# Side-chain swaps in a nanobody against a Bacteroidota VOC family protein

The target was a VOC family protein from Bacteroidota: MQTNSNKNNTTRFAPMLYLKNVADGIEFYKEAFNAKEIRRFSNDDGSVHVAEMTIENAMFHIHEEGSTTSKLSPATLGGTTTVLGIFVEDPDALMSKAIAAGATEISPMQDFDYGYRQGDIKDPFGHNWTFQKSI

The starting binder was a nanobody (VHH): QVQLQESGGGLVQPGGSLRLSCAASGSISSLSFLGWYRQPPGKQREWVATIFRSGATTYADSVKGRFAISRDNAKNTVYLQMNDLKPEDTAVYYCNAWRGGVSSWGQGTQVTVSS

The two are predicted to dock like this:
């Protein structure tokens, strides 16, 4: 008998963020975004290959960069083509904490007529984030 | 909680250099990351630079190429080398350290860039 319906598949997105140094990423996202490290997978030399992280109940992965263009960090590539929009309980508080920890504000936290309160930051690794909630 | 004390501020002419120091009361090798921030007159505190445990550094766009953050774990000290200083760099500079969801701040040191 299966446990409660939480094992039934529901389609989800869990983005993979490439970084030059995953261990630095783990420390930053834990301190700055209130992220939790779920698990890490290390290389033989002890460096971190990939980590599973959550912010509240939303999962994302951070992965050491590879050699192909699709697996380069923003620092190596010189930019990114995505913005990671995350709905959180208190986006004002989270954005303030992120900025205090070294993220750069791109757009201030504000209400929009399409029904969201949003603010945009760039983290120290060059990934772009929107912290938001429905209003 | 680690205690932090900044020093090395002062009055300098445009184009000049200063080196700020931030002495910590405990081992900085145990900290998650350390940074420098500044508060210009009448403005909010803004991020300047971060140094991670790995030794990697990152900078605000306004200081890239002019400022360099570094640390000496044996001396429990973080530095900010500031070159080619401009009047807009005038601010109180604070160092900051993060561990376990808690940040610690120093008292600040004044940097004034004026001709």
């Amino acid at each position: 008998m299966q446990t409660n319906s939480n094992k039934n598949n529901t389609t989800r997105f869990a983005p993979m963020l490439y970084l030059k140094n995953v261990a630095d990423g783990i420390e930053f996202y834990k301190e700055a975004f209130n992220a939790k490290e779920i698990r890490r997978f290390s290389n033989d030399d002890g460096s971190v290959h990939v980590a599973e992280m959550t912010i509240e109940n939303a999962m994302f992965h951070i992965h050491e960069e590879g050699s192909t263009t699709s697996k380069l960090s923003p620092a190596t590539l010189g930019g990114t083509t995505t913005v990671l929009g995350i709905f959180v309980e208190d986006p004002d508080a989270l954005m303030s904490k992120a900025i205090a920890a070294g993220a750069t504000e791109i757009s201030p936290m504000q209400d929009f007529d399409y029904g969201y309160r949003q603010g945009d930051i760039k983290d120290p690794f060059g990934h772009n984030w929107t912290f938001q909630k429905s209003i | 909680q680690v205690q932090l004390q900044e020093s090395g501020g002062g009055l300098v002419q445009p184009g000049g250099s200063l080196r700020l120091s931030c002495a910590a009361s405990g081992s900085i090798s145990s900290l998650s990351f350390l940074g420098w921030y500044r508060q210009p007159p009448g403005k909010q505190r803004e991020w300047v630079a971060t140094i991670f445990r790995s030794g990697a550094t990152t900078y605000a766009d306004s200081v890239k190429g002019r400022f360099a953050i570094s640390r000496d774990n044996a001396k429990n000290t973080v530095y900010l080398q500031m070159n080619d200083l401009k009047p807009e760099d005038t601010a109180v500079y604070y160092c900051n350290a993060w561990r376990g969801g808690v940040s610690s701040w120093g008292q600040g040191t004044q940097v004034t860039v004026s001709s």

Numbering is sequential along each chain and follows no antibody scheme. The site combined an acidic helical face (Asp24, Glu27, Phe28, Glu31), a second helix ending in a loop (Ala100, Ala101, Gly102), and a loop bearing Pro124 and Phe125. The nanobody initially met the acidic face with all three CDR loops, while its framework residues Tyr37 and Trp47 lay against the end of the second helix.

Each mutant was made from the best design so far, the incumbent, and compared with it. All structures and binding effects were computed rather than measured, so however plausible, they remain predictions.

## Phe33Leu

Swapping Phe33 for leucine in CDR1 left predicted binding about the same, and the incumbent stayed. The ring had rested against target Phe28, Glu31 and Ala101. Leucine kept the first two and added packing and a backbone hydrogen bond with target Glu27. Other contacts came and went, including a lost salt bridge from binder Arg53, so gains and losses may have cancelled.

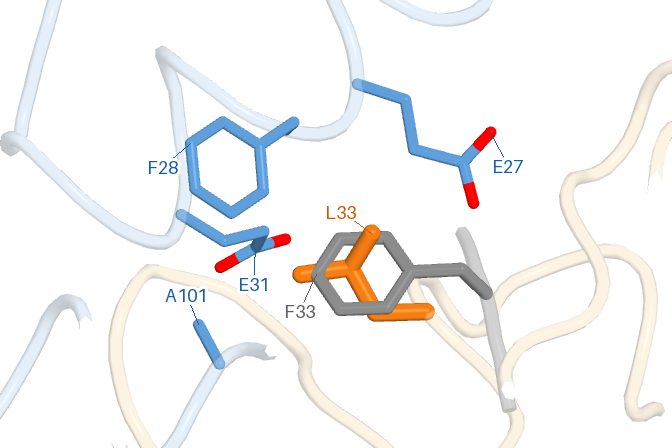
Phe33Leu, with the old side chain in gray, the new one in orange, and target Glu27, Phe28, Glu31 and Ala101 in blue. In every panel, a dashed line is a polar contact in that particular model; only those that persist from model to model count as bonds in the text.

## Phe33Ile

The Phe33Ile mutant was predicted to bind far worse. It could not be placed reliably on the target, leaving its contacts unknown. Since leucine had been tolerated, isoleucine's branching next to the backbone may have fitted poorly against target Phe28 and Glu31.

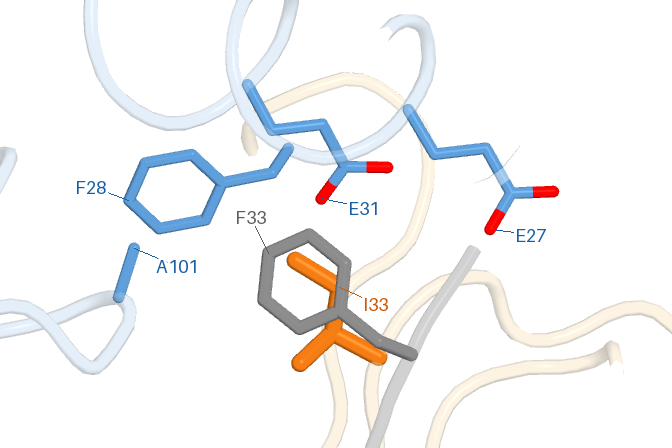
Phe33Ile beside target Glu27, Phe28, Glu31 and Ala101.

## Thr50Asp

In CDR2, Thr50Asp was predicted to destabilize the complex severely. Threonine had only grazed target Ala101 and Gly102, and the mutant had no dependable binding mode. A carboxylate there would plausibly lose water without finding a positive partner.

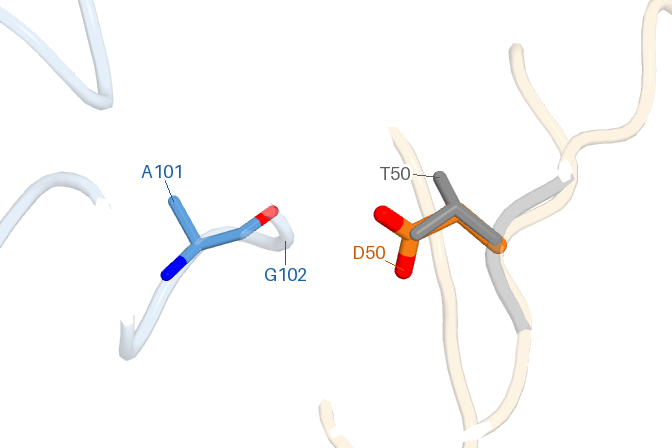
Thr50Asp laid onto the earlier design's pose, near target Ala101 and Gly102.

## Phe33Tyr

The predicted effect of Phe33Tyr was strongly negative, and the binder's position became uncertain. Tyrosine adds only a hydroxyl, which suggests that the space bounded by target Phe28, Glu31 and Ala101 was ill suited to a longer ring with a polar tip.

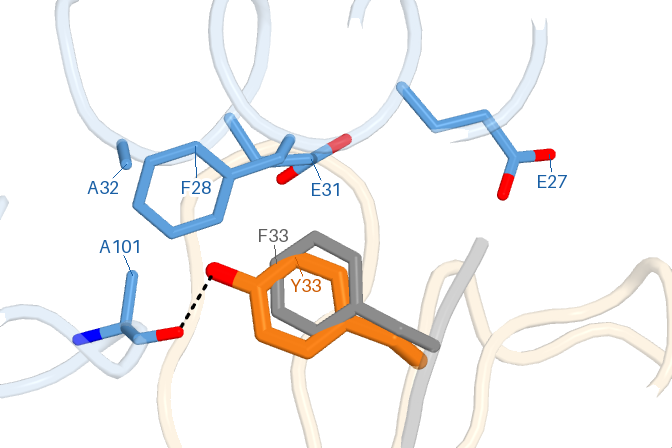
Phe33Tyr among target Glu27, Phe28, Glu31, Ala32 and Ala101.

## Ala56Gln

Ala56Gln, in CDR2, was predicted to strengthen binding, and this mutant became the incumbent. Alanine had scarcely reached target Asp24, whereas glutamine formed a hydrogen bond with it. Binder Trp47 also gained contact with target Pro124. The longer, neutral side chain probably helped by bringing a donor within reach of the carboxylate.

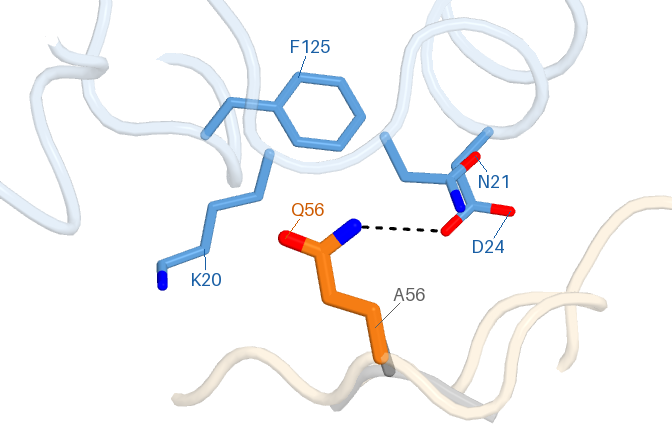
Ala56Gln with target Lys20, Asn21, Asp24 and Phe125.

## Phe33Met

On the new incumbent, Phe33Met was predicted to weaken binding greatly. No credible arrangement emerged to replace the ring's packing against target Phe28, Glu31 and Ala101. Methionine is hydrophobic but flexible, and in this background it may have supported the interface less well.

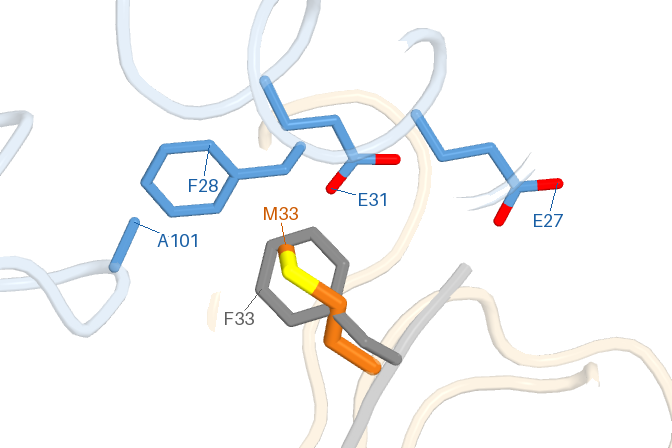
Phe33Met beside target Glu27, Phe28, Glu31 and Ala101.

## Phe33Met, Thr57Leu and Arg99Ile

Combining Phe33Met with Thr57Leu in CDR2 and Arg99Ile in CDR3 gave a mutant predicted to bind far worse. Unlike the well-packed Phe33, binder Thr57 had made no lasting contact, and Arg99 had only brushed target Glu31. The complex could not be modelled with confidence, and the added swaps evidently did not offset the methionine.

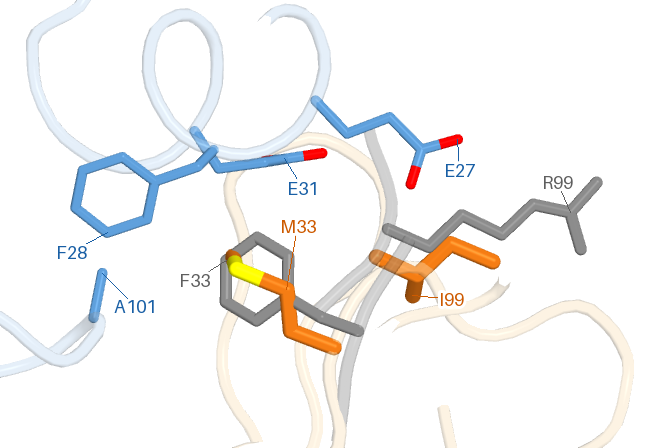
Phe33Met and Arg99Ile with target Glu27, Phe28, Glu31 and Ala101.

## Arg53His

The CDR2 swap Arg53His had a negative predicted effect. Arginine had lain against target Glu27 and formed a salt bridge with it, while histidine made only a glancing contact with target Asp24. Shorter and mostly uncharged, histidine probably could not serve this acidic surface as well.

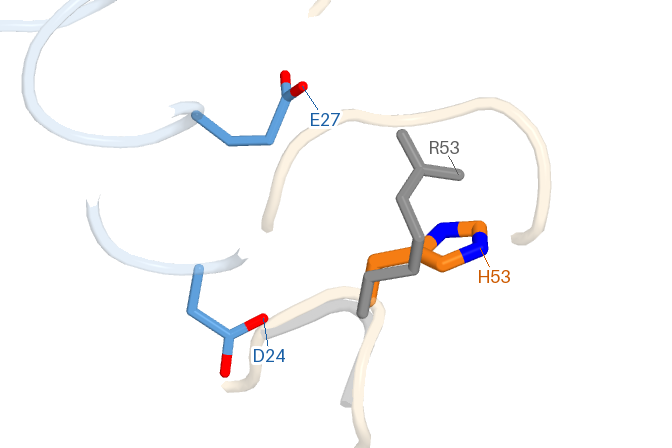
Arg53His near target Asp24 and Glu27.

## Ser32Asn

Ser32Asn, in CDR1, was predicted to weaken binding. Serine had fitted against target Glu27 and Glu31 and hydrogen-bonded to the latter. Asparagine kept the bond and the Glu27 contact but lost the packing against Glu31, suggesting that the smaller residue sat more snugly.

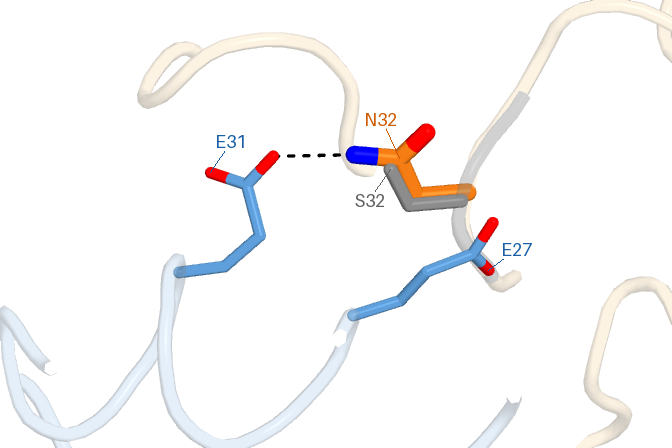
Ser32Asn beside target Glu27 and Glu31.

## Ser32Thr, Thr58Asn and Gly100Asn

Together, Ser32Thr, Thr58Asn and Gly100Asn were predicted to destabilize the complex greatly. Binder Ser32 and the backbone of Gly100 had both hydrogen-bonded to target Glu31, while binder Thr58 had leaned on target Pro124. Added bulk around Glu31 may have been costly, but without a trustworthy model or separate swaps, the cause remained open.

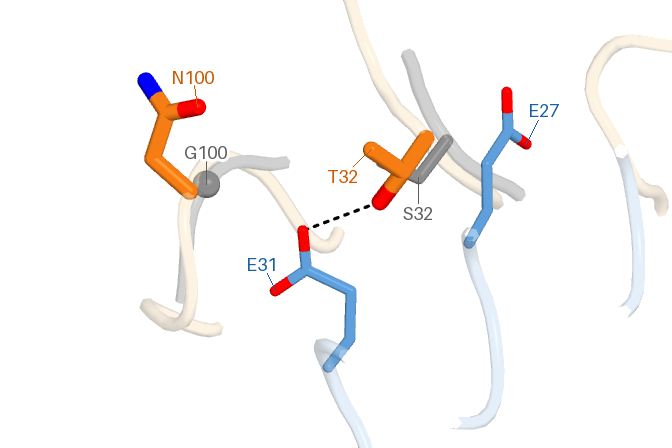
Ser32Thr and Gly100Asn with target Glu27 and Glu31.

## Phe52Asn

With Phe52Asn in CDR2, the nanobody was predicted to bind far worse and had no well-defined placement. The ring had spanned target Asp24, Phe28, Pro124 and Phe125. A small polar amide presumably could not cover this largely hydrophobic patch between helix and loop.

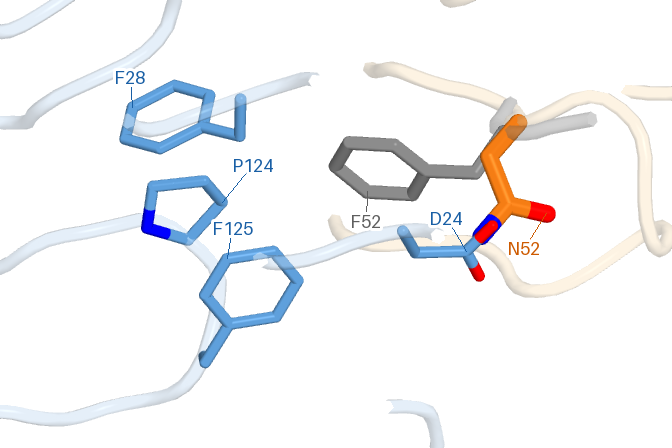
Phe52Asn superimposed on the earlier design's pose, with target Asp24, Phe28, Pro124 and Phe125.

## Leu31Ala, Phe33Met and Arg99Ile

The combination of Leu31Ala, Phe33Met and Arg99Ile was predicted to stabilize the complex, and all three swaps entered the incumbent. Binder Met33 lay against target Phe28 and Glu31 but lacked the ring's contact with Ala101. Binder position 31 made no persistent contact before or after, and Ile99 made none either. Two hydrogen bonds to target Glu31 disappeared, as did binder Phe52's contact with target Phe28.

These contacts did not explain the gain. Both earlier methionine mutants had retained Leu31, so alanine there may have let CDR1 accommodate Met33, although Leu31Ala was never tested alone.

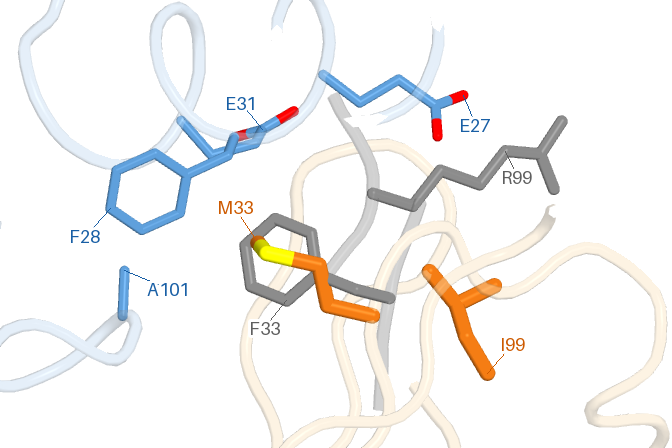
Phe33Met and Arg99Ile near target Glu27, Phe28, Glu31 and Ala101.

## Ser32Asn, Arg53Lys and Ser54Asp

The joint predicted effect of Ser32Asn, Arg53Lys and Ser54Asp was strongly negative, leaving the binding mode unresolved. Binder Ser32 and Arg53 had engaged target Glu27, and binder Ser54 had hydrogen-bonded to target Asp24 through both backbone and side chain. Repulsion between the two aspartates was a plausible contributor, though Ser32Asn had already been unfavorable alone and lysine may also have mattered.

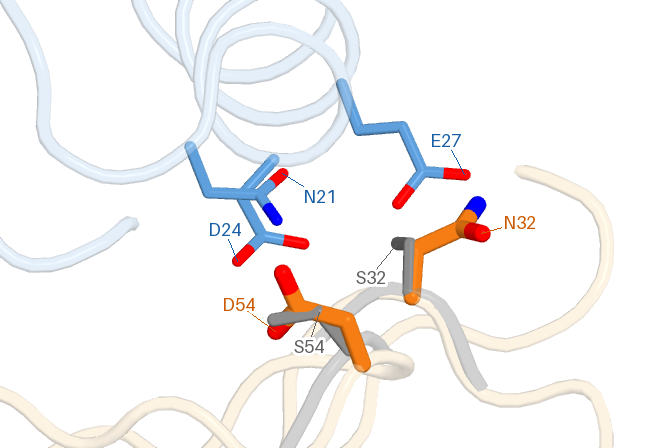
Ser32Asn and Ser54Asp laid onto the earlier design's pose, with target Asn21, Asp24 and Glu27.

## Phe52Ile

Phe52Ile was predicted to weaken binding sharply. The incumbent's ring had rested on target Asp24 and Phe125, and the mutant could not be positioned reliably. With both asparagine and isoleucine faring badly, this position appeared to need the reach and flat face of a ring, beyond hydrophobicity alone.

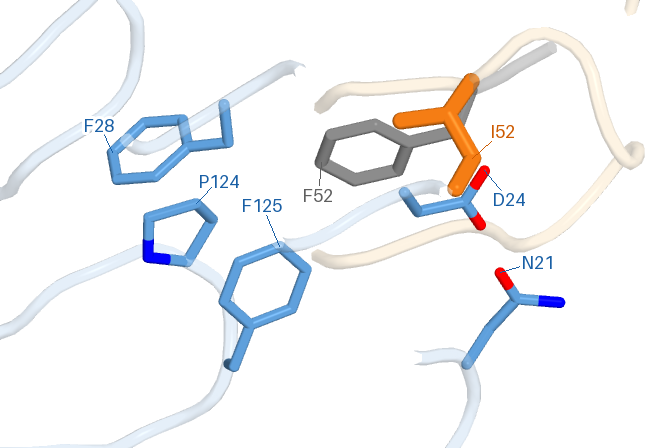
Phe52Ile overlaid on the earlier design's pose, with target Asn21, Asp24, Phe28, Pro124 and Phe125.

## Ser54Thr

The Ser54Thr mutant was predicted to bind much worse. Threonine kept a side-chain hydrogen bond to target Asp24 and packed against it, but serine's backbone hydrogen bond was lost. The extra methyl group may have disturbed the close geometry that allowed both bonds at once.

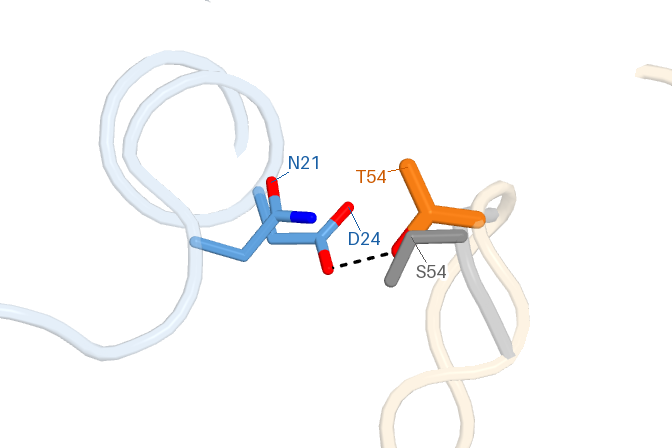
Ser54Thr beside target Asn21 and Asp24.

## Met33Tyr

Met33Tyr was predicted to destabilize the complex severely. Tyrosine preserved methionine's contacts with target Phe28 and Glu31 and added a hydrogen bond to the backbone of target Ala101, while binder Tyr37 gained packing against target Gly102. These gains did not account for the result. As with Phe33Tyr, accommodating the hydroxyl may have cost more than it returned.

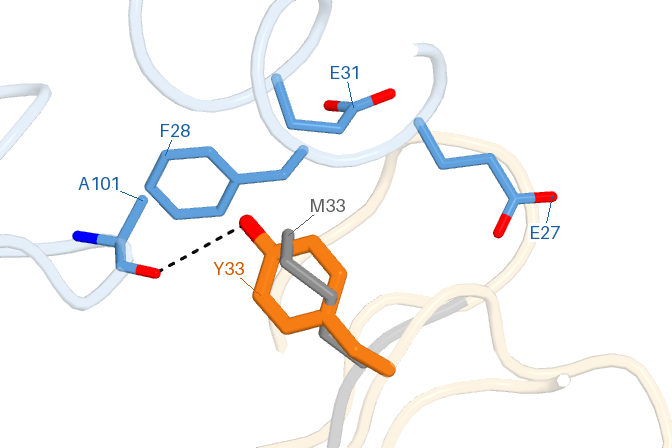
Met33Tyr among target Glu27, Phe28, Glu31 and Ala101.

## Thr57Leu

On its own, Thr57Leu had a positive predicted effect and was carried forward. Neither residue touched the target consistently, but three contacts appeared elsewhere. Binder Tyr37 hydrogen-bonded to the backbone of target Ala101, binder Phe52 met target Pro124, and binder Gln56 met target Phe125. The benefit was probably indirect, perhaps through a shift in how CDR2 sat.

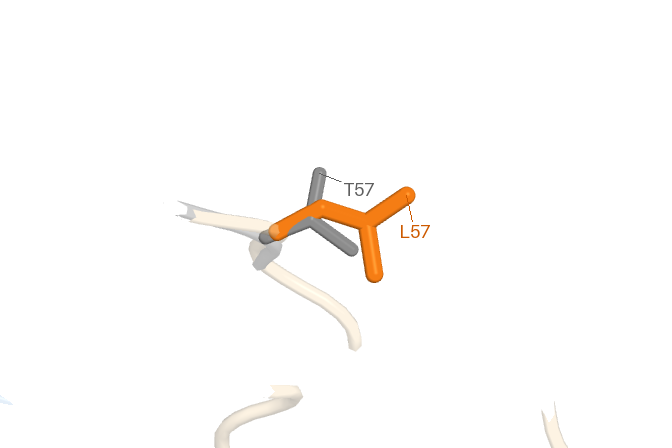
Thr57Leu, with no target residue close enough to be drawn.

## Ser32Arg

Ser32Arg was predicted to weaken binding greatly. Serine had sat against target Glu27, and the mutant yielded no convincing complex. A positive charge might seem suited to the nearby glutamates, but this result and Ser32Asn both suggested that space was limiting.

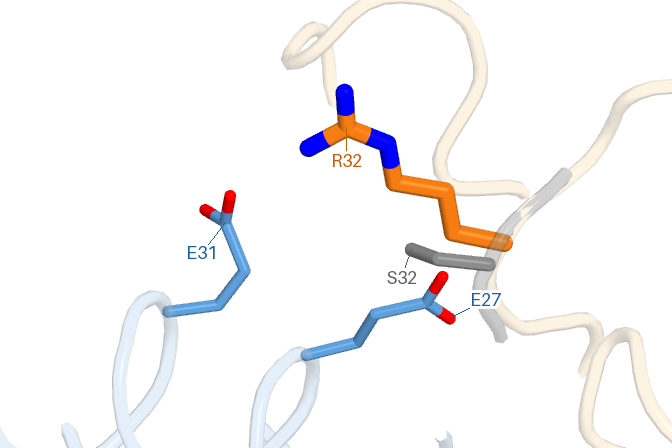
Ser32Arg near target Glu27 and Glu31.

## The resulting design

The best design overall carried Leu31Ala, Phe33Met, Ala56Gln, Thr57Leu and Arg99Ile: QVQLQESGGGLVQPGGSLRLSCAASGSISSASMLGWYRQPPGKQREWVATIFRSGQLTYADSVKGRFAISRDNAKNTVYLQMNDLKPEDTAVYYCNAWIGGVSSWGQGTQVTVSS

It was predicted to bind far better than the starting nanobody. Its interface was modelled with confidence and included a salt bridge between framework Asp61 and target Lys122.

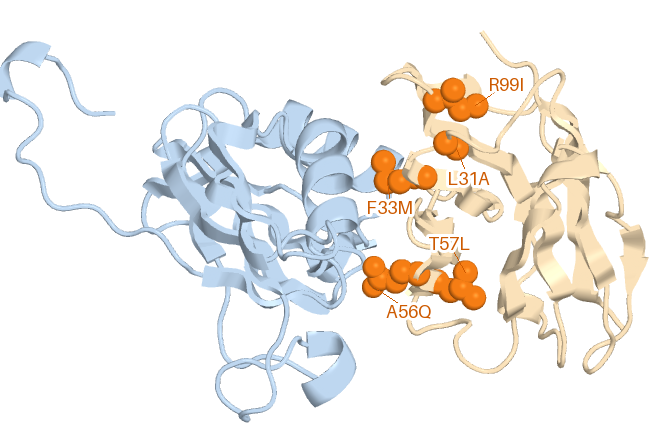
The whole final complex, with the target in pale blue, the binder in pale orange and the side chains that differ from the start as orange spheres.

## What this target wants from a binder

The predictions favored a CDR2 that combined aromatic packing with partners for the target's acids. Binder Phe52 covered the patch around target Phe28, Pro124 and Phe125, binder Arg53 paired with target Glu27, and binder Ser54 and Gln56 hydrogen-bonded to target Asp24. Leucine was preferred at binder position 57, apparently as indirect support.

In CDR1, they favored a small serine at position 32 and a hydrophobic residue at 33 against target Phe28 and Glu31. Phenylalanine and leucine served about equally at the start, while methionine was favored only alongside Ala31 and Ile99. Binder Tyr37, Trp47, Thr58, Asp61 and Trp98 completed the interface, though none was varied alone.

The predictions disfavored larger residues at binder position 32, isoleucine or tyrosine at 33, aspartate at 50, loss of the ring at 52, histidine at 53 and threonine at 54. Extra contacts did not guarantee better predicted binding, and a swap rejected in one combination could still belong to a favored one.